The target was the ATP-cone domain of the transcriptional repressor NrdR from Coxiella burnetii: PRIIKRDGRRSAFDEEKLRAGLLKALEKRPISTEQIETAVQRIIHKLRARGECEVSSQWLGELVMDELRALDEVAYVRFASVYRSFQDINA

The starting binder was a nanobody of 124 residues: QVQLVESGGGLVQAGGSLTLSCVASGRIYSSLAMGWFRQAPGKEREFVAAIMFLLDLTNYADSVKGRFTISRDDAKNTVYLQMNSLKPEETAVYYCAALGPGGRGIGVEDMAYWGQGTQVTVSS

The predicted pose of the binder on its target:
Amino acid sequence: PRIIKRDGRRSAFDEEKLRAGLLKALEKRPISTEQIETAVQRIIHKLRARGECEVSSQWLGELVMDELRALDEVAYVRFASVYRSFQDINA
Amino acid sequence: QVQLVESGGGLVQAGGSLTLSCVASGRIYSSLAMGWFRQAPGKEREFVAAIMFLLDLTNYADSVKGRFTISRDDAKNTVYLQMNSLKPEETAVYYCAALGPGGRGIGVEDMAYWGQGTQVTVSS
């Protein structure tokens, strides 16, 4: 599917970019690469189950936040705060 | 431990373009975002642009939207700022910055790591 960004731009979903971003967000956390891969596959499953050819980056970002919270609350709290700074393009 | 090195500054005519680069080295493990700030003589350091590593989300100051583009190359640990249609009032020292471990936003107060700055001078 395509990802519609807040500025209206579109890009293809990139599984490797998602995996790399999660690895960076969890880099010093006690989370195994197997746990990260499981989270990536759950995100992909939910993306496919939605059945749409285009989804918003907001919706995808919320999925990432949900999975990150399940993996490590410390990383989640910080990620969520920073992420919100990018959701308000007009702020 | 973290070192940020800016490059690409210089003298350019109004309306011209310039690309700034910022190479990060050292321990930026917990940094989720990097940004560009600028400080003109006699003014406070101000936000220009930021990029979040996951999903490559971007945010820009209103004064530069549509003219500046922030991007990154993960393999090189490098963040870029493409500056087009430059104006004389954009003459400033441009600083690369990275979010610190406790940073929760993208303002000056949230950044723990700063480069030395690179001078951009836009002549009329």
């Amino acid at each position: 599917p395509r990802i519609i960004k807040r500025d209206g731009r579109r890009s293809a979903f990139d599984e490797e970019k998602l995996r790399a971003g999660l690895l960076k967000a969890l880099e010093k956390r006690p989370i195994s690469t197997e746990q990260i891969e499981t989270a990536v596959q759950r995100i992909i499953h939910k993306l496919r189950a939605r059945g749409e050819c285009e989804v918003s980056s907001q919706w995808l970002g919320e999925l990432v936040m949900d999975e990150l919270r399940a993996l490590d609350e410390v990383a989640y709290v910080r990620f969520a705060s920073v992420y919100r700074s990018f959701q308000d393009i007009n702020a | 431990q973290v070192q940020l090195v800016e490059s690409g500054g210089g003298l350019v005519q109004a309306g011209g373009s310039l690309t700034l680069s910022c190479v990060a080295s050292g321990r930026i493990y917990s940094s989720l975002a990097m940004g560009w700030f600028r400080q003109a003589p006699g003014k406070e350091r101000e936000f220009v642009a930021a990029i979040m590593f996951l999903l490559d989300l971007t945010n820009y100051a209103d004064s530069v939207k549509g003219r500046f583009t922030i991007s990154r190359d993960d393999a090189k640990n490098t963040v870029y700022l493409q500056m087009n249609s430059l104006k004389p009032e954009e003459t400033a020292v441009y600083y690369c910055a990275a979010l610190g471990p406790g940073g929760r936003g993208i303002g000056v107060e949230d950044m723990a790591y700063w480069g030395q700055g690179t001078q951009v001078t836009v002549s009329s």

Residues are numbered sequentially along each chain, not by an antibody scheme. The site was largely helical. The binder's CDR2 lay against a hydrophobic surface including target V64, F79, Y83 and F86, its CDR1 lay near target K24 and A25, and its CDR3 backbone hydrogen-bonded to target R78 and S81. All structures and binding effects were computed rather than measured, and may be mistaken.

## Round 1: L32D+N59T

Binder L32 packed against target A25, F79 and V82, while N59 touched target F86 and hydrogen-bonded to the S85 backbone. L32D+N59T rendered the binder neither more nor less potent in the prediction, and was set aside. D32 formed a salt bridge with target R78, perhaps offsetting its reduced packing and the hydrogen bond lost at position 59.

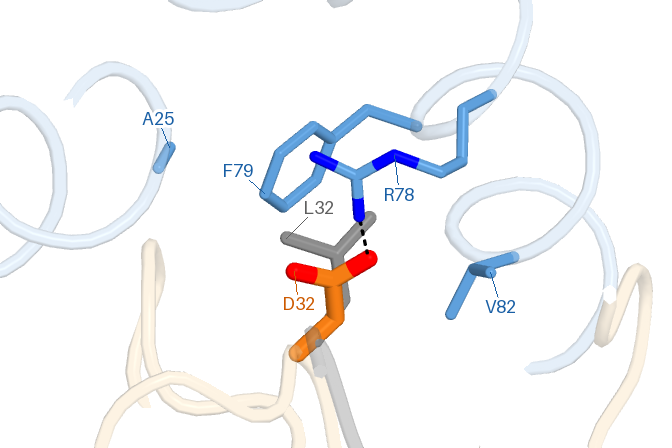
L32D beside target A25, R78, F79 and V82, with the old side chain gray, the new one orange and target residues blue. Here and below, any dashes link polar atoms that lie close in one sampled model; the text follows the consensus of the predictions, so the two can differ.

## Round 2: M52Y+L57V

Binder M52 and L57 both contacted target Y83 and F86, and M52 also reached F79. The predicted affinity conferred by M52Y+L57V trailed that of the working design. Y52 added a hydrogen bond to the target F79 backbone, but V57 lost target Y83. A rigid ring or a shortened side chain may have suited this aromatic cluster poorly.

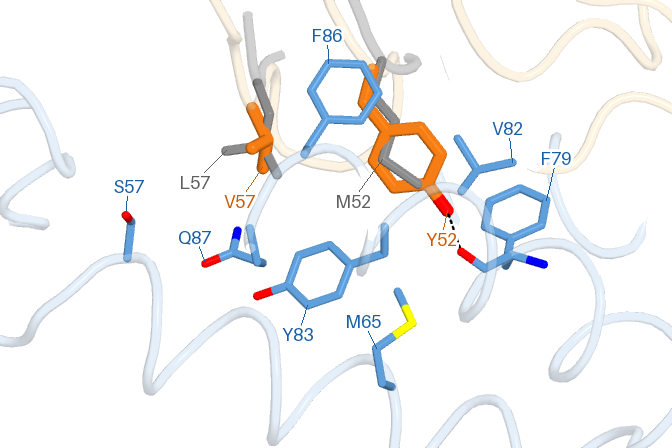
M52Y+L57V with target F79, V82, Y83 and F86.

## Round 3: M52I+G103Q

M52I altered the same methionine, and G103Q replaced a CDR3 glycine whose backbone bonded to target R78. It seemed from the model that this variant bound less strongly than the working design. I52 lost target Y83, and neither Q103 nor binder P101 bonded to R78. Glycine may have permitted a loop shape that glutamine disfavored.

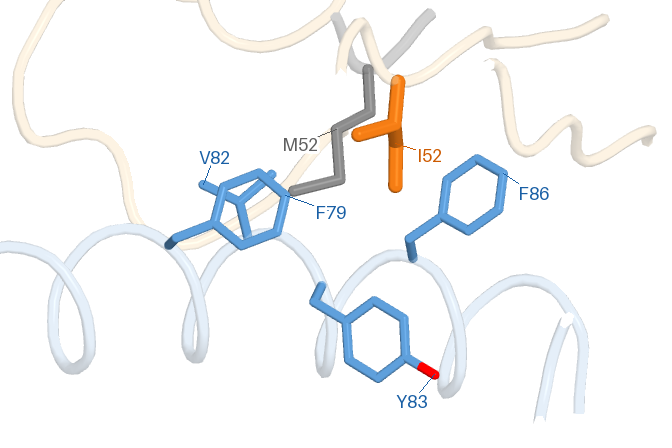
M52I with target F79, V82, Y83 and F86.

## Round 4: Y29L+L57P+N59Q

Binder Y29 only grazed target K24 and E27, L57 lay on target Y83 and F86, and N59 bonded to the target S85 backbone. One would expect the Y29L+L57P+N59Q variant to bind more tightly, and it became the working design. The L29 backbone gained a hydrogen bond to target K24, while P57 and Q59 preserved their predecessors' contacts. The new bond, or stiffening of CDR2 by proline, could have contributed.

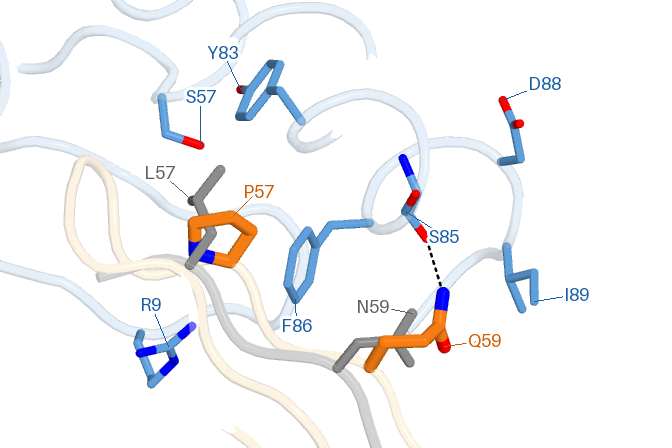
N59Q and L57P with target Y83, S85 and F86.

## Round 5: D56E+T58H+I106S

Binder D56 formed salt bridges with target K5 and K17, T58 brushed target R9 and F86, and I106 packed against target S85 and F86. Scoring D56E+T58H+I106S suggested much poorer binding. The variant could not be placed on the target with confidence, so its contacts offered no explanation.

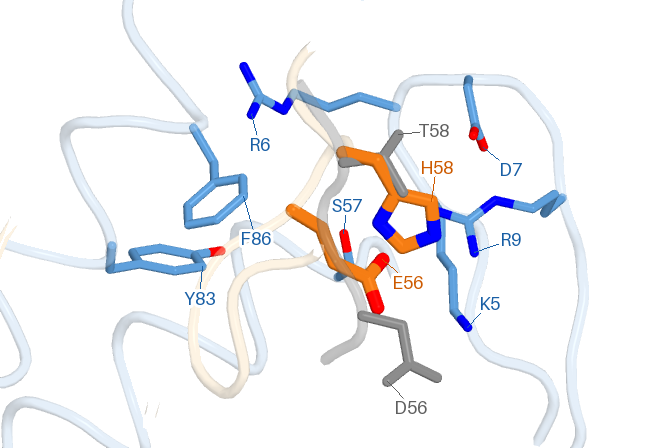
D56E and T58H, laid onto the earlier design's pose, near target K5, R9 and F86.

## Round 6: L32E+G102N

Binder L32 now rested against target K24, A25, R78 and F79, whereas G102 had no stable partner. L32E+G102N rendered the binder more potent in the prediction, and both mutations were carried forward. E32 formed a salt bridge with target R78, which N102 only grazed. Longer than the aspartate of round 1, glutamate also packed against target K24 and A25, a plausible advantage.

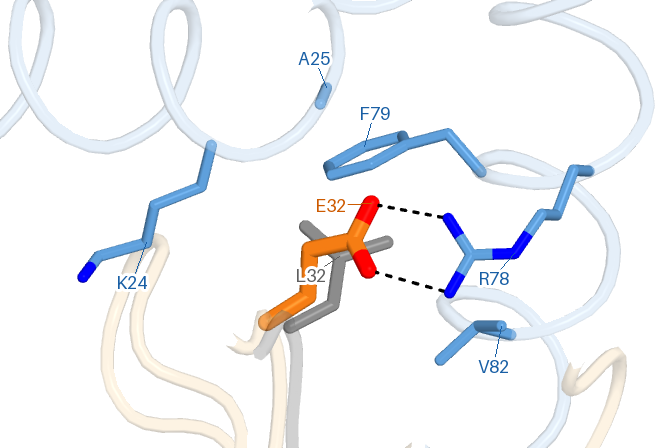
L32E with target K24, A25, R78 and F79.

## Round 7: L29V+L54M

The backbone of binder L29 bonded to target K24, and L54 contacted target L18, V64 and F79. The predicted affinity conferred by L29V+L54M exceeded that of the working design, which it replaced. V29 kept the bond, while M54 added target G21 and L22 to leucine's contacts. The longer, unbranched methionine probably filled this hydrophobic pocket more completely.

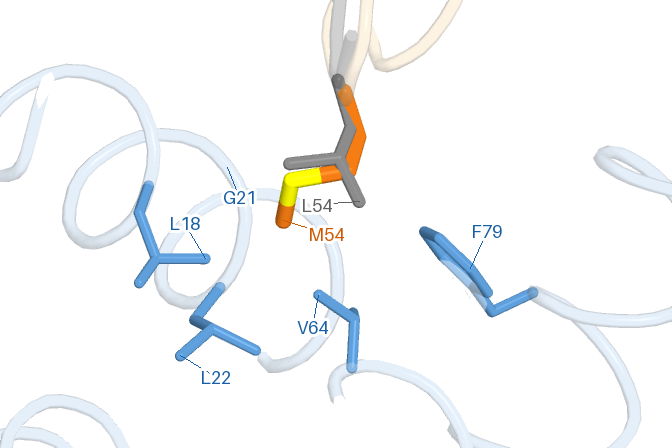
L54M among target L18, G21, L22, V64 and F79.

## Round 8: E32W+L55V

Binder E32 paired with target R78, and L55 packed against target L60 and Y83. It seemed from the model that the E32W+L55V variant bound far less strongly. Both new residues touched more of the target, but the salt bridge disappeared, as did the backbone bonds from binder G100 and G103 to R78. Extra packing apparently could not replace this polar network.

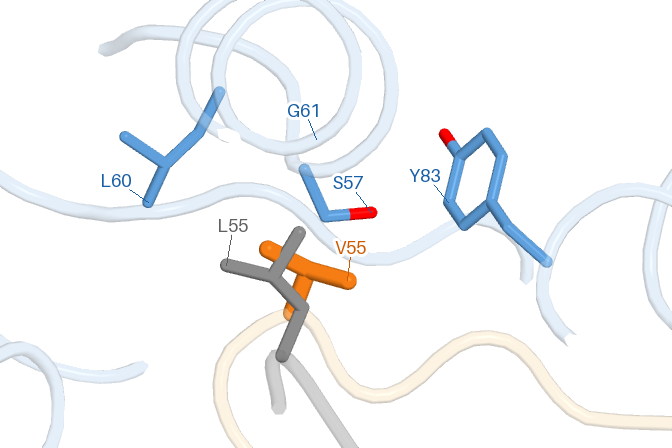
L55V with target S57, L60, G61 and Y83.

## Round 9: M52F+F53W+M54F

Binder M52 lay in the target's aromatic cluster, F53 along target K17, A20, G21 and K24, and M54 in the adjacent pocket. One would expect the M52F+F53W+M54F variant to bind far more weakly. F52 kept its partners, but W53 retained only G21 of its earlier ones, and F54 lost target L18, G21 and L22. The added bulk probably prevented CDR2 from seating as before.

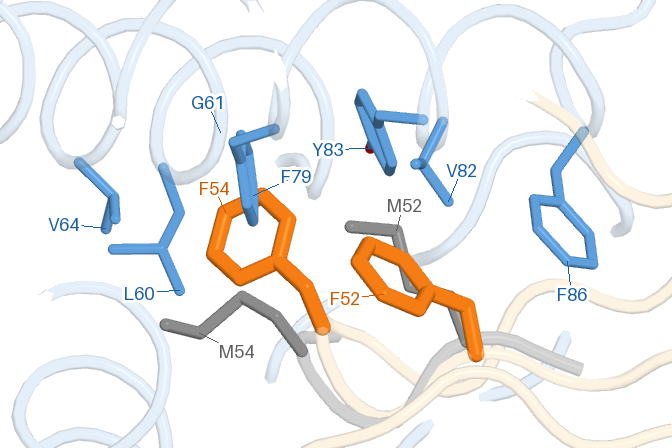
M54F and M52F with target V64, F79, Y83 and F86.

## Round 10: N102H+R104I+I106Y

In CDR3, N102 grazed target R78, the R104 backbone bonded to target S81, and I106 contacted target S85 and F86. Scoring N102H+R104I+I106Y suggested essentially unchanged binding, and the working design stood. These contacts all persisted, and I104 added a backbone bond to target V82. Position 104 acted mainly through its backbone, which may explain its tolerance.

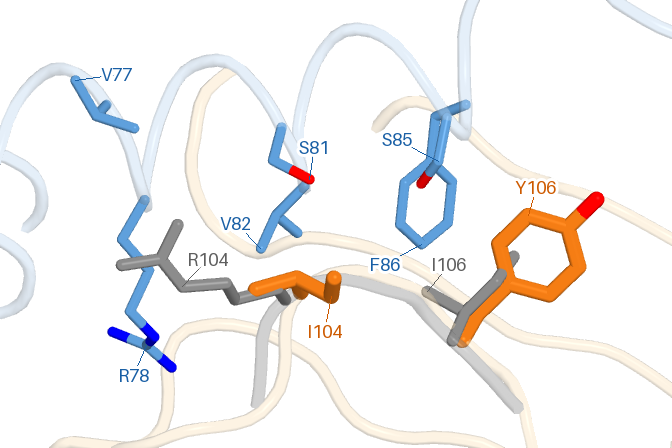
R104I and I106Y with target S81, V82, S85 and F86.

## Round 11: S30D+P57M+R104S

Binder S30 hydrogen-bonded to target E27, P57 lay on target Y83 and F86, and R104 bonded to target S81. S30D+P57M+R104S rendered the binder less potent in the prediction. M57 and S104 kept those contacts, but D30 lost E27 and bonded through its backbone to target K24, in place of binder V29. Repulsion from E27, or the loss of proline's rigidity, may have been responsible.

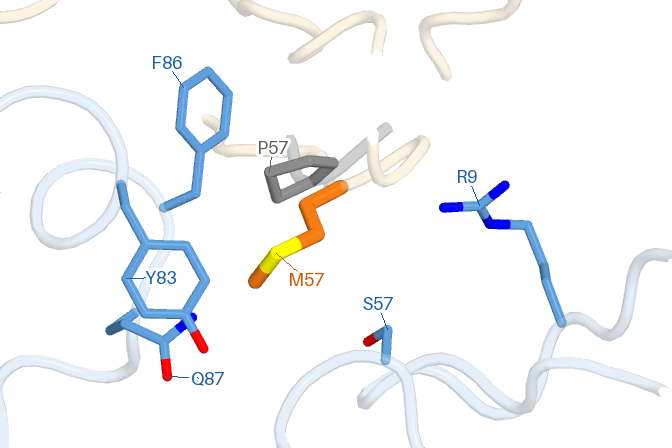
P57M beside target Y83 and F86.

## Round 12: A50L+L55M

Binder A50 touched target F86, and L55 contacted target L60 and Y83. The predicted affinity conferred by A50L+L55M trailed that of the working design. Both positions kept their partners, and M55 added packing against target G61 and a backbone bond to K5, so the contacts did not explain the decline.

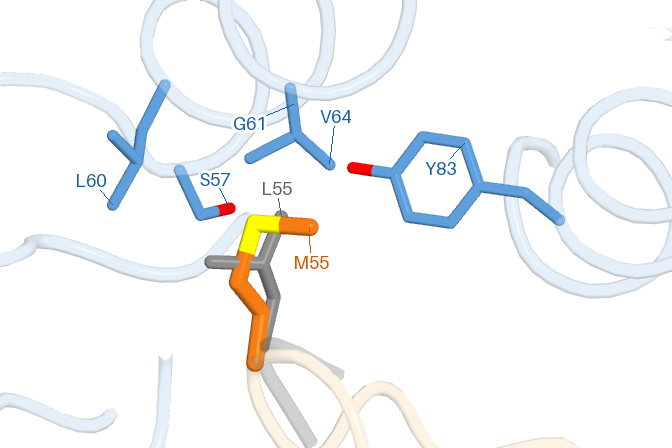
L55M with target L60, G61 and Y83.

## Round 13: M54L+L99V

Binder M54 occupied the pocket by target L18 and L22, while L99 packed against target V82. It seemed from the model that the M54L+L99V variant bound far less strongly. L54 lost target L18, L22 and F79, and V99 scarcely reached V82. Both shorter side chains probably left gaps, consistent with round 7.

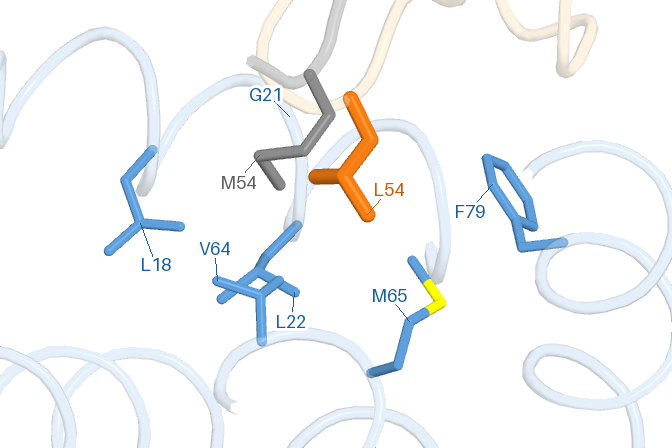
M54L among target L18, L22, V64, M65 and F79.

## Round 14: V29Q+N102H

Binder V29 bonded to target K24 through its backbone, and N102 only brushed target R78. One would expect the V29Q+N102H variant to bind about as tightly as the working design, which was retained. The contacts were unchanged, suggesting that neither side chain contributed much directly.

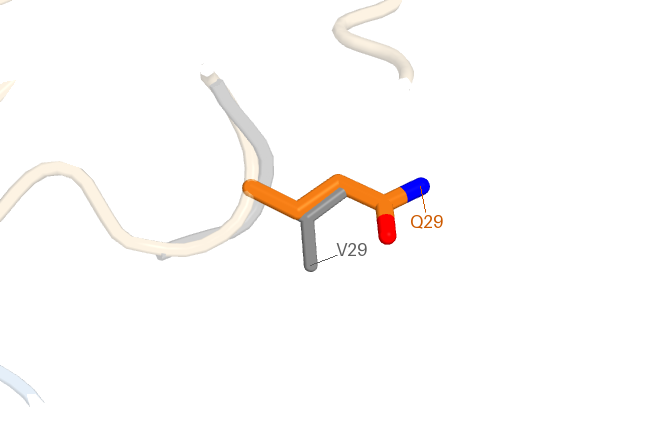
V29Q, with no target residue close enough to be drawn.

## Round 15: V29T+L55Y

V29T again altered the residue bonded to target K24, and L55Y replaced the leucine on target L60 and Y83. Scoring the pair suggested much poorer binding. T29 lost its hydrogen bond, Y55 exchanged Y83 for target I3, and binder M54 lost target L18 and L22. The tyrosine may have displaced its neighbor from the pocket.

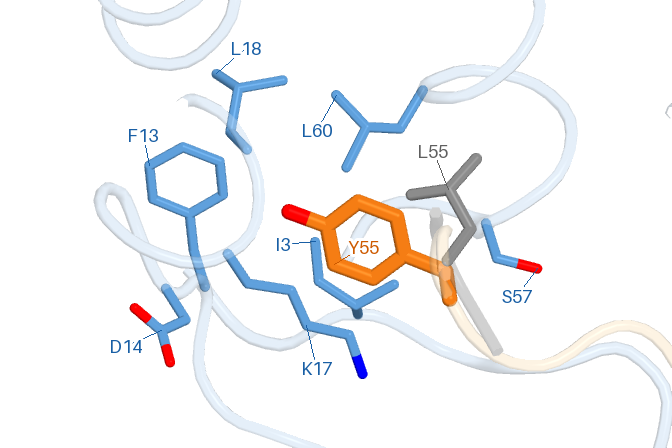
L55Y with target I3, K17, L18 and L60.

## Round 16: S31R+I106L

Binder S31 grazed target K24, and I106 packed against target S85 and F86. S31R+I106L rendered the binder far less potent in the prediction. L106 kept its contacts, but binder V29 and E32 lost target K24, and S30 lost target E27. An arginine beside K24 may have unsettled CDR1 through charge repulsion.

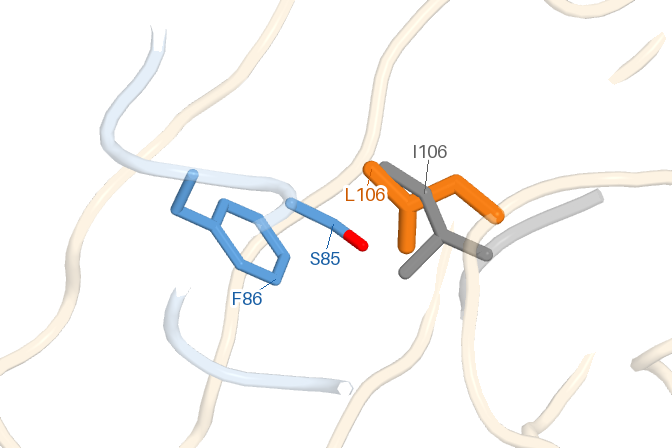
I106L with target S85 and F86.

## What the predictions favor

The best design emerged from round 7 and was predicted to bind far better than the starting nanobody. It carried Y29V+L32E+L54M+L57P+N59Q+G102N: QVQLVESGGGLVQAGGSLTLSCVASGRIVSSEAMGWFRQAPGKEREFVAAIMFMLDPTQYADSVKGRFTISRDDAKNTVYLQMNSLKPEETAVYYCAALGPNGRGIGVEDMAYWGQGTQVTVSS

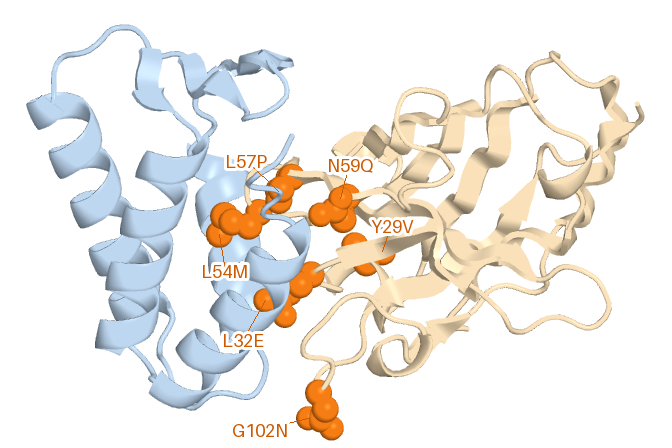
The final complex, with the target pale blue, the binder pale orange and the side chains that differ from the start as orange spheres.

No mutation was tested alone, so individual preferences remain inferences. The predictions favored a hydrophobic CDR2 core: flexible methionine at 52 against target F79, Y83 and F86, phenylalanine at 53, methionine at 54 reaching target L18 and L22, leucine at 55 and proline at 57. Binder L99 covered target V82, while Q59 and isoleucine or tyrosine at 106 met target S85 and F86.

Around this core, they favored acidic residues facing the target's basic ones, with binder E32 on R78 and D56 on K5 and K17. Binder S30 bonded to target E27, and backbone bonds joined position 29 to target K24 and the glycine-rich CDR3 to target R78 and S81. Positions 102 and 104 appeared comparatively tolerant.

The changes to avoid, on these predictions, were added bulk at 32, 50 or 52 to 55, shorter side chains at 54, 55 or 99, loss of G103, and charges at 30 or 31 matching those of their target neighbors.